# Fitting a helical minibinder to a TauD/TfdA-like domain

A surface that mixes greasy side chains with charged ones poses a chemical problem: a binder has to shield the nonpolar atoms from water without stranding a polar group. This site, on a TauD/TfdA-like domain-containing protein from Micrococcales, combined tryptophans, leucines and valines with arginine and lysine. The starting binder presented two helices to it.

Target sequence: MAEQRGWADDIVAPPTGASLWFQDLESRLQFQAEQLGLVPVENRRGQSHVSRLRPTTPQEAHPASLSAQVGLGQQPLHTDGAHLRTVPDYVVMWSETTNSTPTRVWHPRRALSSSDQSGVFIVRSGRETWLSPAHDGGGLRFDPGCMSPCDAFARRTARILQDPPPDEVHEIRWDTPWKVLVLANRQVLHGRAAVIDGDQERTLGRVAYYKAGAR

Starting binder, 72 residues: SEEIIEDIIAILNMVLDDLIEYDGELKADEKNGKGTPATKKRRKELKFAIKKMKEEIARLEKRLRKLREKSQ

Backbone model:
Amino acid sequence: MAEQRGWADDIVAPPTGASLWFQDLESRLQFQAEQLGLVPVENRRGQSHVSRLRPTTPQEAHPASLSAQVGLGQQPLHTDGAHLRTVPDYVVMWSETTNSTPTRVWHPRRALSSSDQSGVFIVRSGRETWLSPAHDGGGLRFDPGCMSPCDAFARRTARILQDPPPDEVHEIRWDTPWKVLVLANRQVLHGRAAVIDGDQERTLGRVAYYKAGAR
Amino acid sequence: SEEIIEDIIAILNMVLDDLIEYDGELKADEKNGKGTPATKKRRKELKFAIKKMKEEIARLEKRLRKLREKSQ
Repeated sequence: MAEQRGWADDIVAPPTGASLWFQDLESRLQFQAEQLGLVPVENRRGQSHVSRLRPTTPQEAHPASLSAQVGLGQQPLHTDGAHLRTVPDYVVMWSETTNSTPTRVWHPRRALSSSDQSGVFIVRSGRETWLSPAHDGGGLRFDPGCMSPCDAFARRTARILQDPPPDEVHEIRWDTPWKVLVLANRQVLHGRAAVIDGDQERTLGRVAYYKAGAR
Repeated sequence: SEEIIEDIIAILNMVLDDLIEYDGELKADEKNGKGTPATKKRRKELKFAIKKMKEEIARLEKRLRKLREKSQ
């Protein structure tokens, strides 16, 4: 309990939902989330708000994804939706089955310095680029897959965010079926660990939310 | 912060409601003679998940109460 105090602020209920969920969960999450002032993030036009995350090789991966860059290797710690003009506030992930490849989560304990906060990155979103620091309204925006540092402060910030103290990184194991992980996406960085041999077929469901009226 | 904890609790309650509803559907299947060994296994998994989700929500609610007391 005490060892996960900062963790509990940002994380994670233990396990599981049902296979029926992949259709009903989307509908319910959208409807009930609107009642709570949570707006689901659009993944693609005409598509479900739920993403299915499967380990892929670079050739199989969506070109703009981290999987296109790292394949089955460890994903760098990142913010989901860092390429969006507004970073999603919450990410919900779940798995019907167990697997041995954990999700890494890090809540940076130390606030970024004023100079670290002033560092500028180029953010790439499809064909568009724009400039942003590694934060968004007091929360984090960081994804080395779509953000490149433009100055010395940003390079330092990127090194800090890519090299967390090992004892501050939590590994969420998918060790019970139907486990659910809720991330305060703007307060933590997360990433899939390197895919353990035999887990190439694992699939996680994911949906992200904006909190309405927070901006 | 209190707002983040409130939002996480709300999200977890939405998930909890879905778990409970699904277990109820499987319970109905068993009563209607449509239960299988897979149904029984899935119900055991859901009951465990429901229990753990309730425990986690309670822990977060306790954390939220402490934060509210600290702030006034």

Every structure and binding outcome here was a prediction, with no experiment behind it. Mutations were always in the binder, and each variant was compared with the parent sequence, meaning the best design up to that point.

## Helix 2 and the polar rim

The first variant, p.Ala49Met, enlarged a helix 2 residue that rested against target Thr16. It was predicted to be a poorer binder than the parent sequence. No reliable pose emerged; perhaps methionine needed more room than this loop allowed.

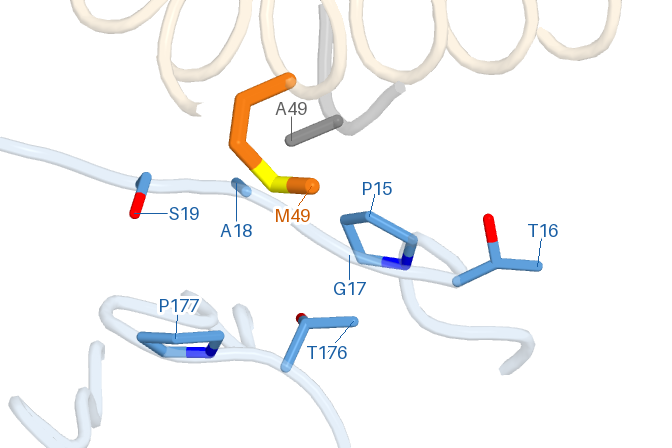
Binder p.Ala49Met near target Thr16 and Pro177, with the old side chain gray, the new one orange and target residues blue. The close-ups each come from a single predicted structure, whose polar contacts are dashed; only those that persist from model to model count as bonds in the text.

In helix 1, p.Asp7Val/p.Asp18Gly removed two carboxylates. Asp7 had bonded to target Tyr90 and Lys211, while Asp18 lay against target Trp21 and paired with Arg28. Predicted binding was about the same, and the parent sequence stayed. In a shifted pose, Val7 kept contact with target Tyr90 and Gly18 hardly reached anything. Those salt bridges may have contributed little, as is common near solvent.

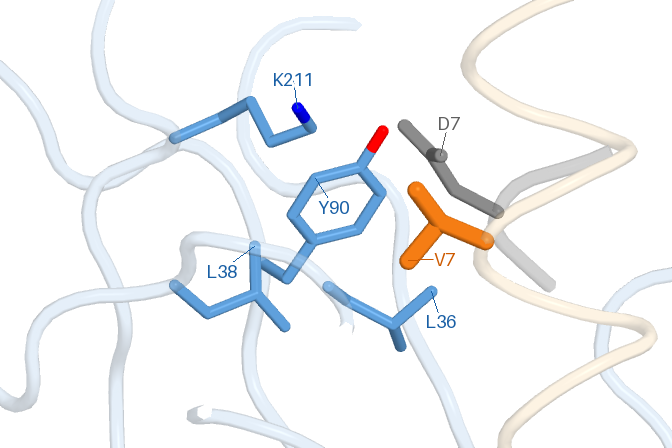
Binder p.Asp7Val beside target Tyr90 and Lys211.

## The nonpolar face of helix 1

Next came p.Val15Phe/p.Arg42Lys. Val15 only grazed target Trp21 and Val180, as Arg42 of helix 2 did target Trp178. With both mutations in place, modelled binding was stronger, and this became the parent sequence. Phe15 reached target Leu20, Leu29, Val92, Trp94 and Val180, and Lys42 settled against target Trp178. The binder shifted, losing its salt bridges to target Lys211 (from Glu3) and Asp9 (from Arg63). Filling a nonpolar hollow plausibly outweighed that, though the two mutations were not separated.

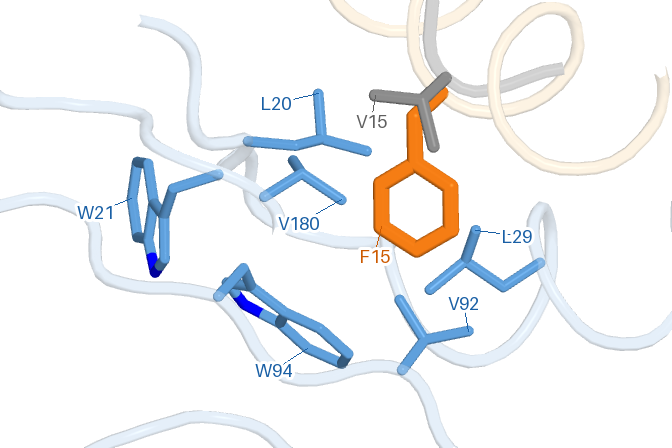
Binder p.Val15Phe among target Leu29, Val92, Trp94 and Val180.

The mutation p.Tyr22Phe took the hydroxyl off a ring lying against target Trp21, Phe22 and Trp178. The prediction was a gain, and it was carried forward. The pose moved, with the ring still on both tryptophans; the contacts did not explain the improvement.

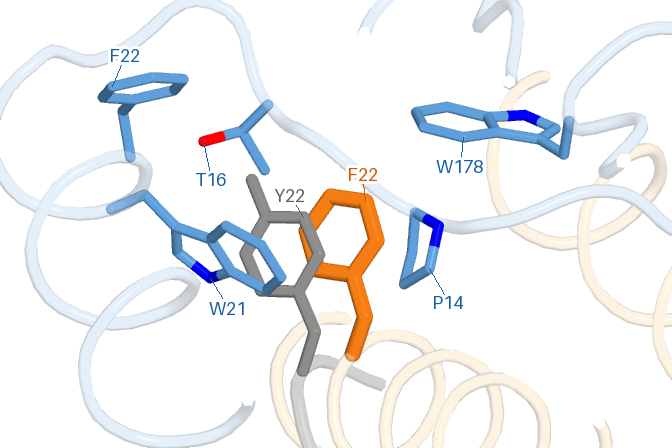
Binder p.Tyr22Phe beside target Trp21, Phe22 and Trp178.

In p.Glu3Ala/p.Ile11Gln, binder Glu3 had barely reached target Tyr90 and Lys211, whereas binder Ile11 sat against target Leu38, Tyr90 and Val182. Computed affinity fell sharply, and no dependable pose was found. I would suspect the glutamine, since burying an amide among nonpolar groups is costly, but it was not tested alone.

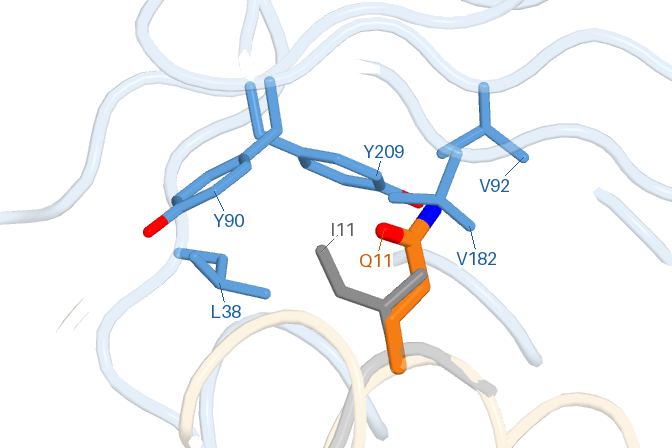
Binder p.Ile11Gln, laid onto the earlier design's pose, near target Leu38, Tyr90 and Val182.

The variant p.Leu12Tyr/p.Lys40Ala replaced a leucine touching target Val182 and a helix 2 lysine with no steady partner. It was predicted to bind better and became the parent sequence. Tyr12 covered target Val180 and Val182 and hydrogen-bonded to the latter's backbone, while the shifted pose brought binder Ile8 against target Tyr90. Ala40 made no lasting contact, so the likelier contributor was tyrosine, which could both cover the strand and bond to it.

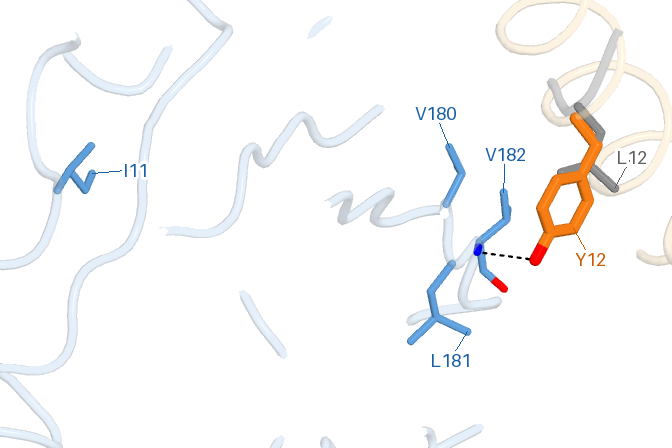
Binder p.Leu12Tyr against target Val180, Leu181 and Val182.

With p.Ala10Met/p.Phe15Arg, the residues replaced were an alanine on target Leu36 and the ring lodged among target Leu29, Val92, Trp94 and Val180. The variant was predicted to be a much poorer binder and had no convincing pose. A charge in that hollow would probably be hard to accommodate, although the methionine may have contributed.

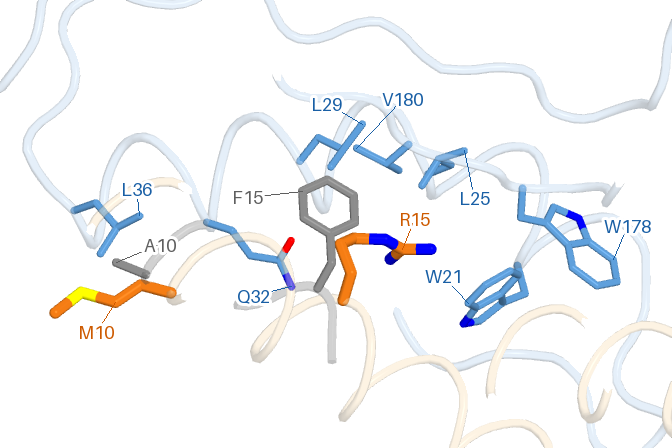
Binder p.Ala10Met/p.Phe15Arg near target Trp21, Leu29, Leu36 and Val180.

On its own, p.Phe15Ile exchanged the same ring for a branched aliphatic group. Predicted binding was far weaker. Ile15 retained only target Val180. Binder Met14 lost target Ala33 and binder Leu19 lost target Trp178, which a new salt bridge from binder Glu25 to target Arg28 did not offset. Hydrophobicity alone seemed insufficient; the ring's reach and shape probably mattered.

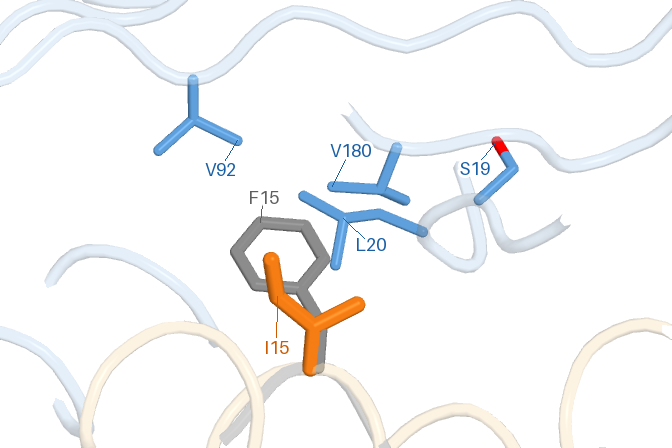
Binder p.Phe15Ile near target Leu20, Val92 and Val180, with the old binder laid onto the new pose.

The pair p.Phe15Leu/p.Ala49Arg changed that ring along with Ala49, which by then lay on target Trp178. With these in place, modelled binding was much weaker, and the pose was uncertain. Leucine may have underfilled the hollow, arginine may have crowded the tryptophan, or both.

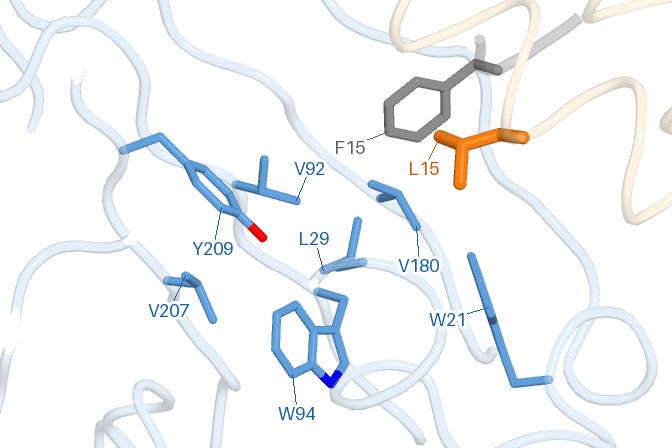
Binder p.Phe15Leu among target Leu29, Val92, Trp94 and Val180.

## Around target Trp21 and Trp178

In p.Leu19Asp/p.Lys42Asn, Leu19 had touched both target tryptophans and Lys42 had lain on Trp178. The prediction was a large loss. Asp19 hydrogen-bonded to target Ser19 instead, and Asn42 scarcely reached target Trp178. As the pose shifted, binder Phe22, Leu46 and Ala49 also left that indole. Short polar side chains apparently could not maintain the nonpolar cover around it.

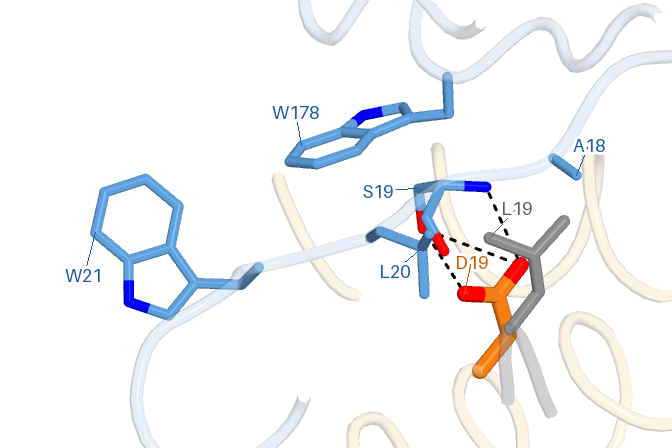
Binder p.Leu19Asp near target Ser19, Trp21 and Trp178.

The variant p.Phe22Tyr/p.Glu45Asp restored the hydroxyl to the ring on target Trp21 and Trp178 and shortened the acid on target Pro177. Computed affinity was essentially flat, so the parent sequence was retained. Both residues kept their partners, though binder Glu3 lost a salt bridge to target Lys211. Any preference for phenylalanine over tyrosine therefore seemed to depend on context.

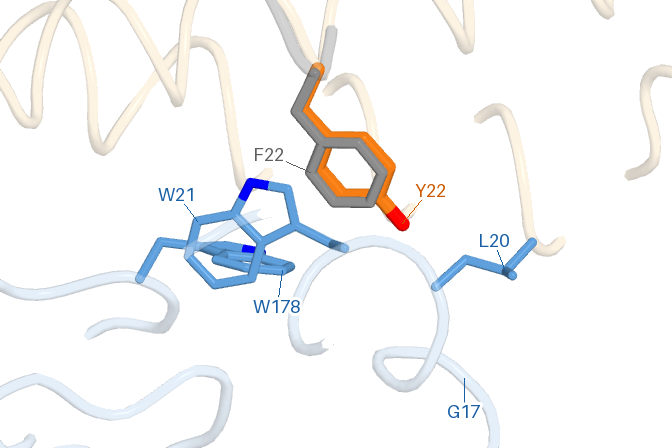
Binder p.Phe22Tyr beside target Trp21 and Trp178.

Then p.Ala10Met/p.Phe22Gln altered the alanine on target Leu36 and the same ring between the tryptophans. This was predicted to be a poorer binder than the parent sequence. In a shifted pose, Met10 still met target Leu36, but Gln22 merely brushed target Trp178. Lost aromatic packing was the more obvious explanation.

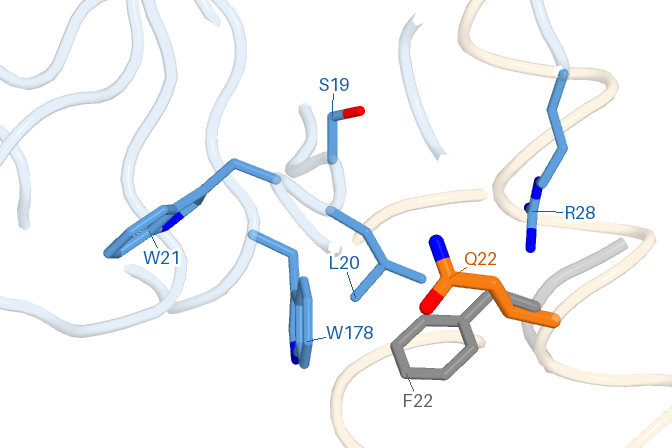
Binder p.Phe22Gln near target Trp21, Arg28 and Trp178.

The mutations p.Leu19Trp/p.Glu45Leu replaced the leucine on target Trp21 and Trp178 and the glutamate on target Pro177. Predicted binding was weaker. Trp19 reached target Leu25, Leu29, Trp178 and Val180, and Leu45 met target Ile11, Phe22 and Pro177. The binder moved and made other new contacts, but its Asp7, Ala10 and Met14 lost packing against target Lys211, Leu36 and Ala33, respectively. The added bulk may have unseated helix 1.

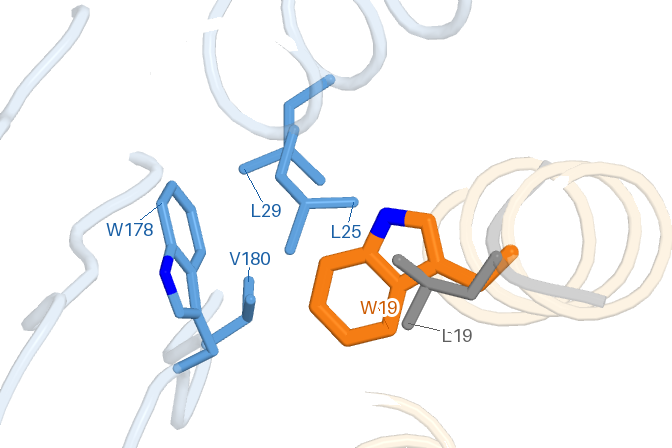
Binder p.Leu19Trp near target Leu25, Leu29, Trp178 and Val180, with the old binder laid onto the new pose.

## Toward the two ends of helix 1

In p.Ile4Phe/p.Phe22Arg, Ile4 had rested on target Gln187 and binder Phe22 on target Trp21 and Trp178. With both changed, modelled binding was far weaker, and no pose could be trusted. Losing the ring at 22 may again have hurt, but crowding at 4 could not be excluded.

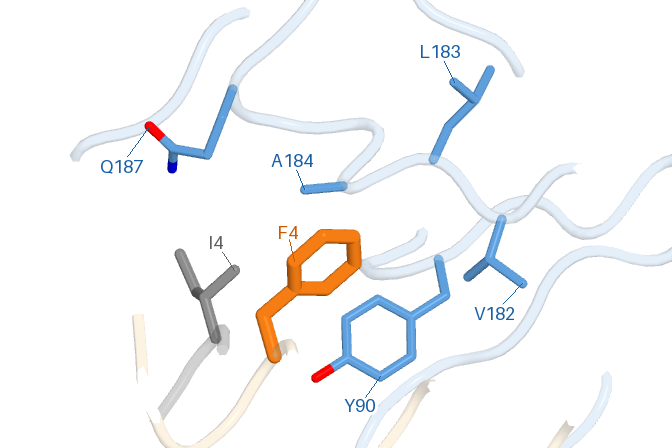
Binder p.Ile4Phe near target Tyr90, Ala184 and Gln187.

The variant p.Ile8Trp/p.Glu45Lys enlarged a residue on target Tyr90 and Val182 and reversed the charge beside target Pro177. The prediction was a large loss, without a credible pose. An indole may have been too big for that spot, though the lysine's effect was not isolated.

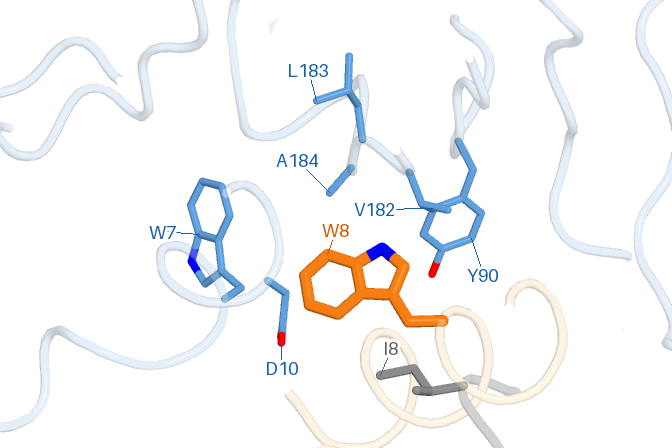
Binder p.Ile8Trp near target Tyr90, Val182 and Ala184.

In p.Asp18Ile/p.Asp29Leu, Asp18 had touched target Trp21, paired with Arg28 and hydrogen-bonded to Gln32, while Asp29 had no steady partner. Computed affinity rose, and both mutations were kept. Ile18 nestled against target Leu25, Arg28, Leu29 and Gln32, and binder Leu29 met target Ala8. Binder Leu26 and Lys42 gained target Trp7, and binder Glu25 paired with target Arg28. Together, the mutations probably extended the buried surface while leaving the arginine with acidic partners.

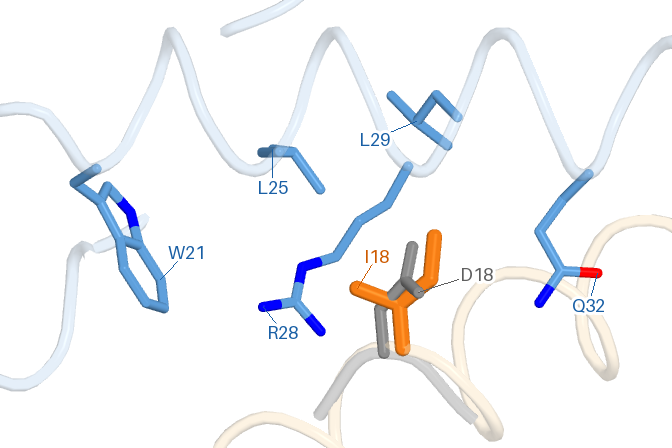
Binder p.Asp18Ile among target Leu25, Arg28, Leu29 and Gln32.

## What the target wants

That variant was the best overall, predicted to bind far better than the start, with a confidently modelled interface. It carried p.Leu12Tyr/p.Val15Phe/p.Asp18Ile/p.Tyr22Phe/p.Asp29Leu/p.Lys40Ala/p.Arg42Lys.

Final binder: SEEIIEDIIAIYNMFLDILIEFDGELKALEKNGKGTPATAKKRKELKFAIKKMKEEIARLEKRLRKLREKSQ

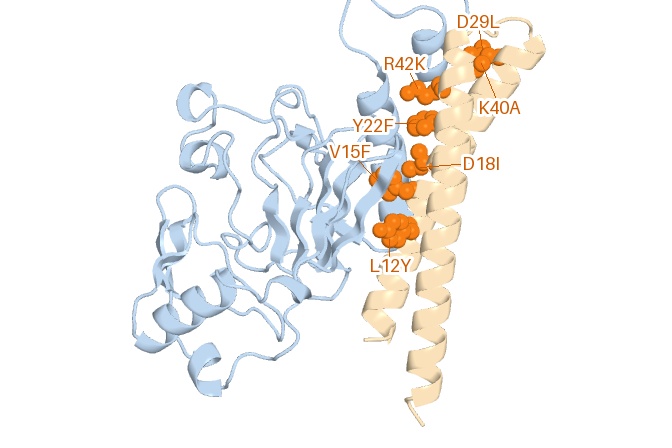
The final complex, with the target pale blue, the binder pale orange and side chains that differ from the start as orange spheres.

The predictions favored a continuous nonpolar face on helix 1. The clearest preference was for phenylalanine at binder position 15, among target Leu29, Val92, Trp94 and Val180. They also favored tyrosine at 12 for the backbone of target Val180 and Val182, an aromatic ring at 22, and aliphatic residues at 8, 11, 18, 19 and 29, although most of that evidence came from paired mutations. Binder Leu19, Leu46 and Ala49 covered target Trp178, and acids at the rim met target Arg28 and Lys211, though individual salt bridges appeared expendable.

The predictions argued against smaller side chains at 15, polar or charged replacements for the residues at 11, 15, 19 and 22, and extra bulk at 49 and possibly at 4, 8 and 19.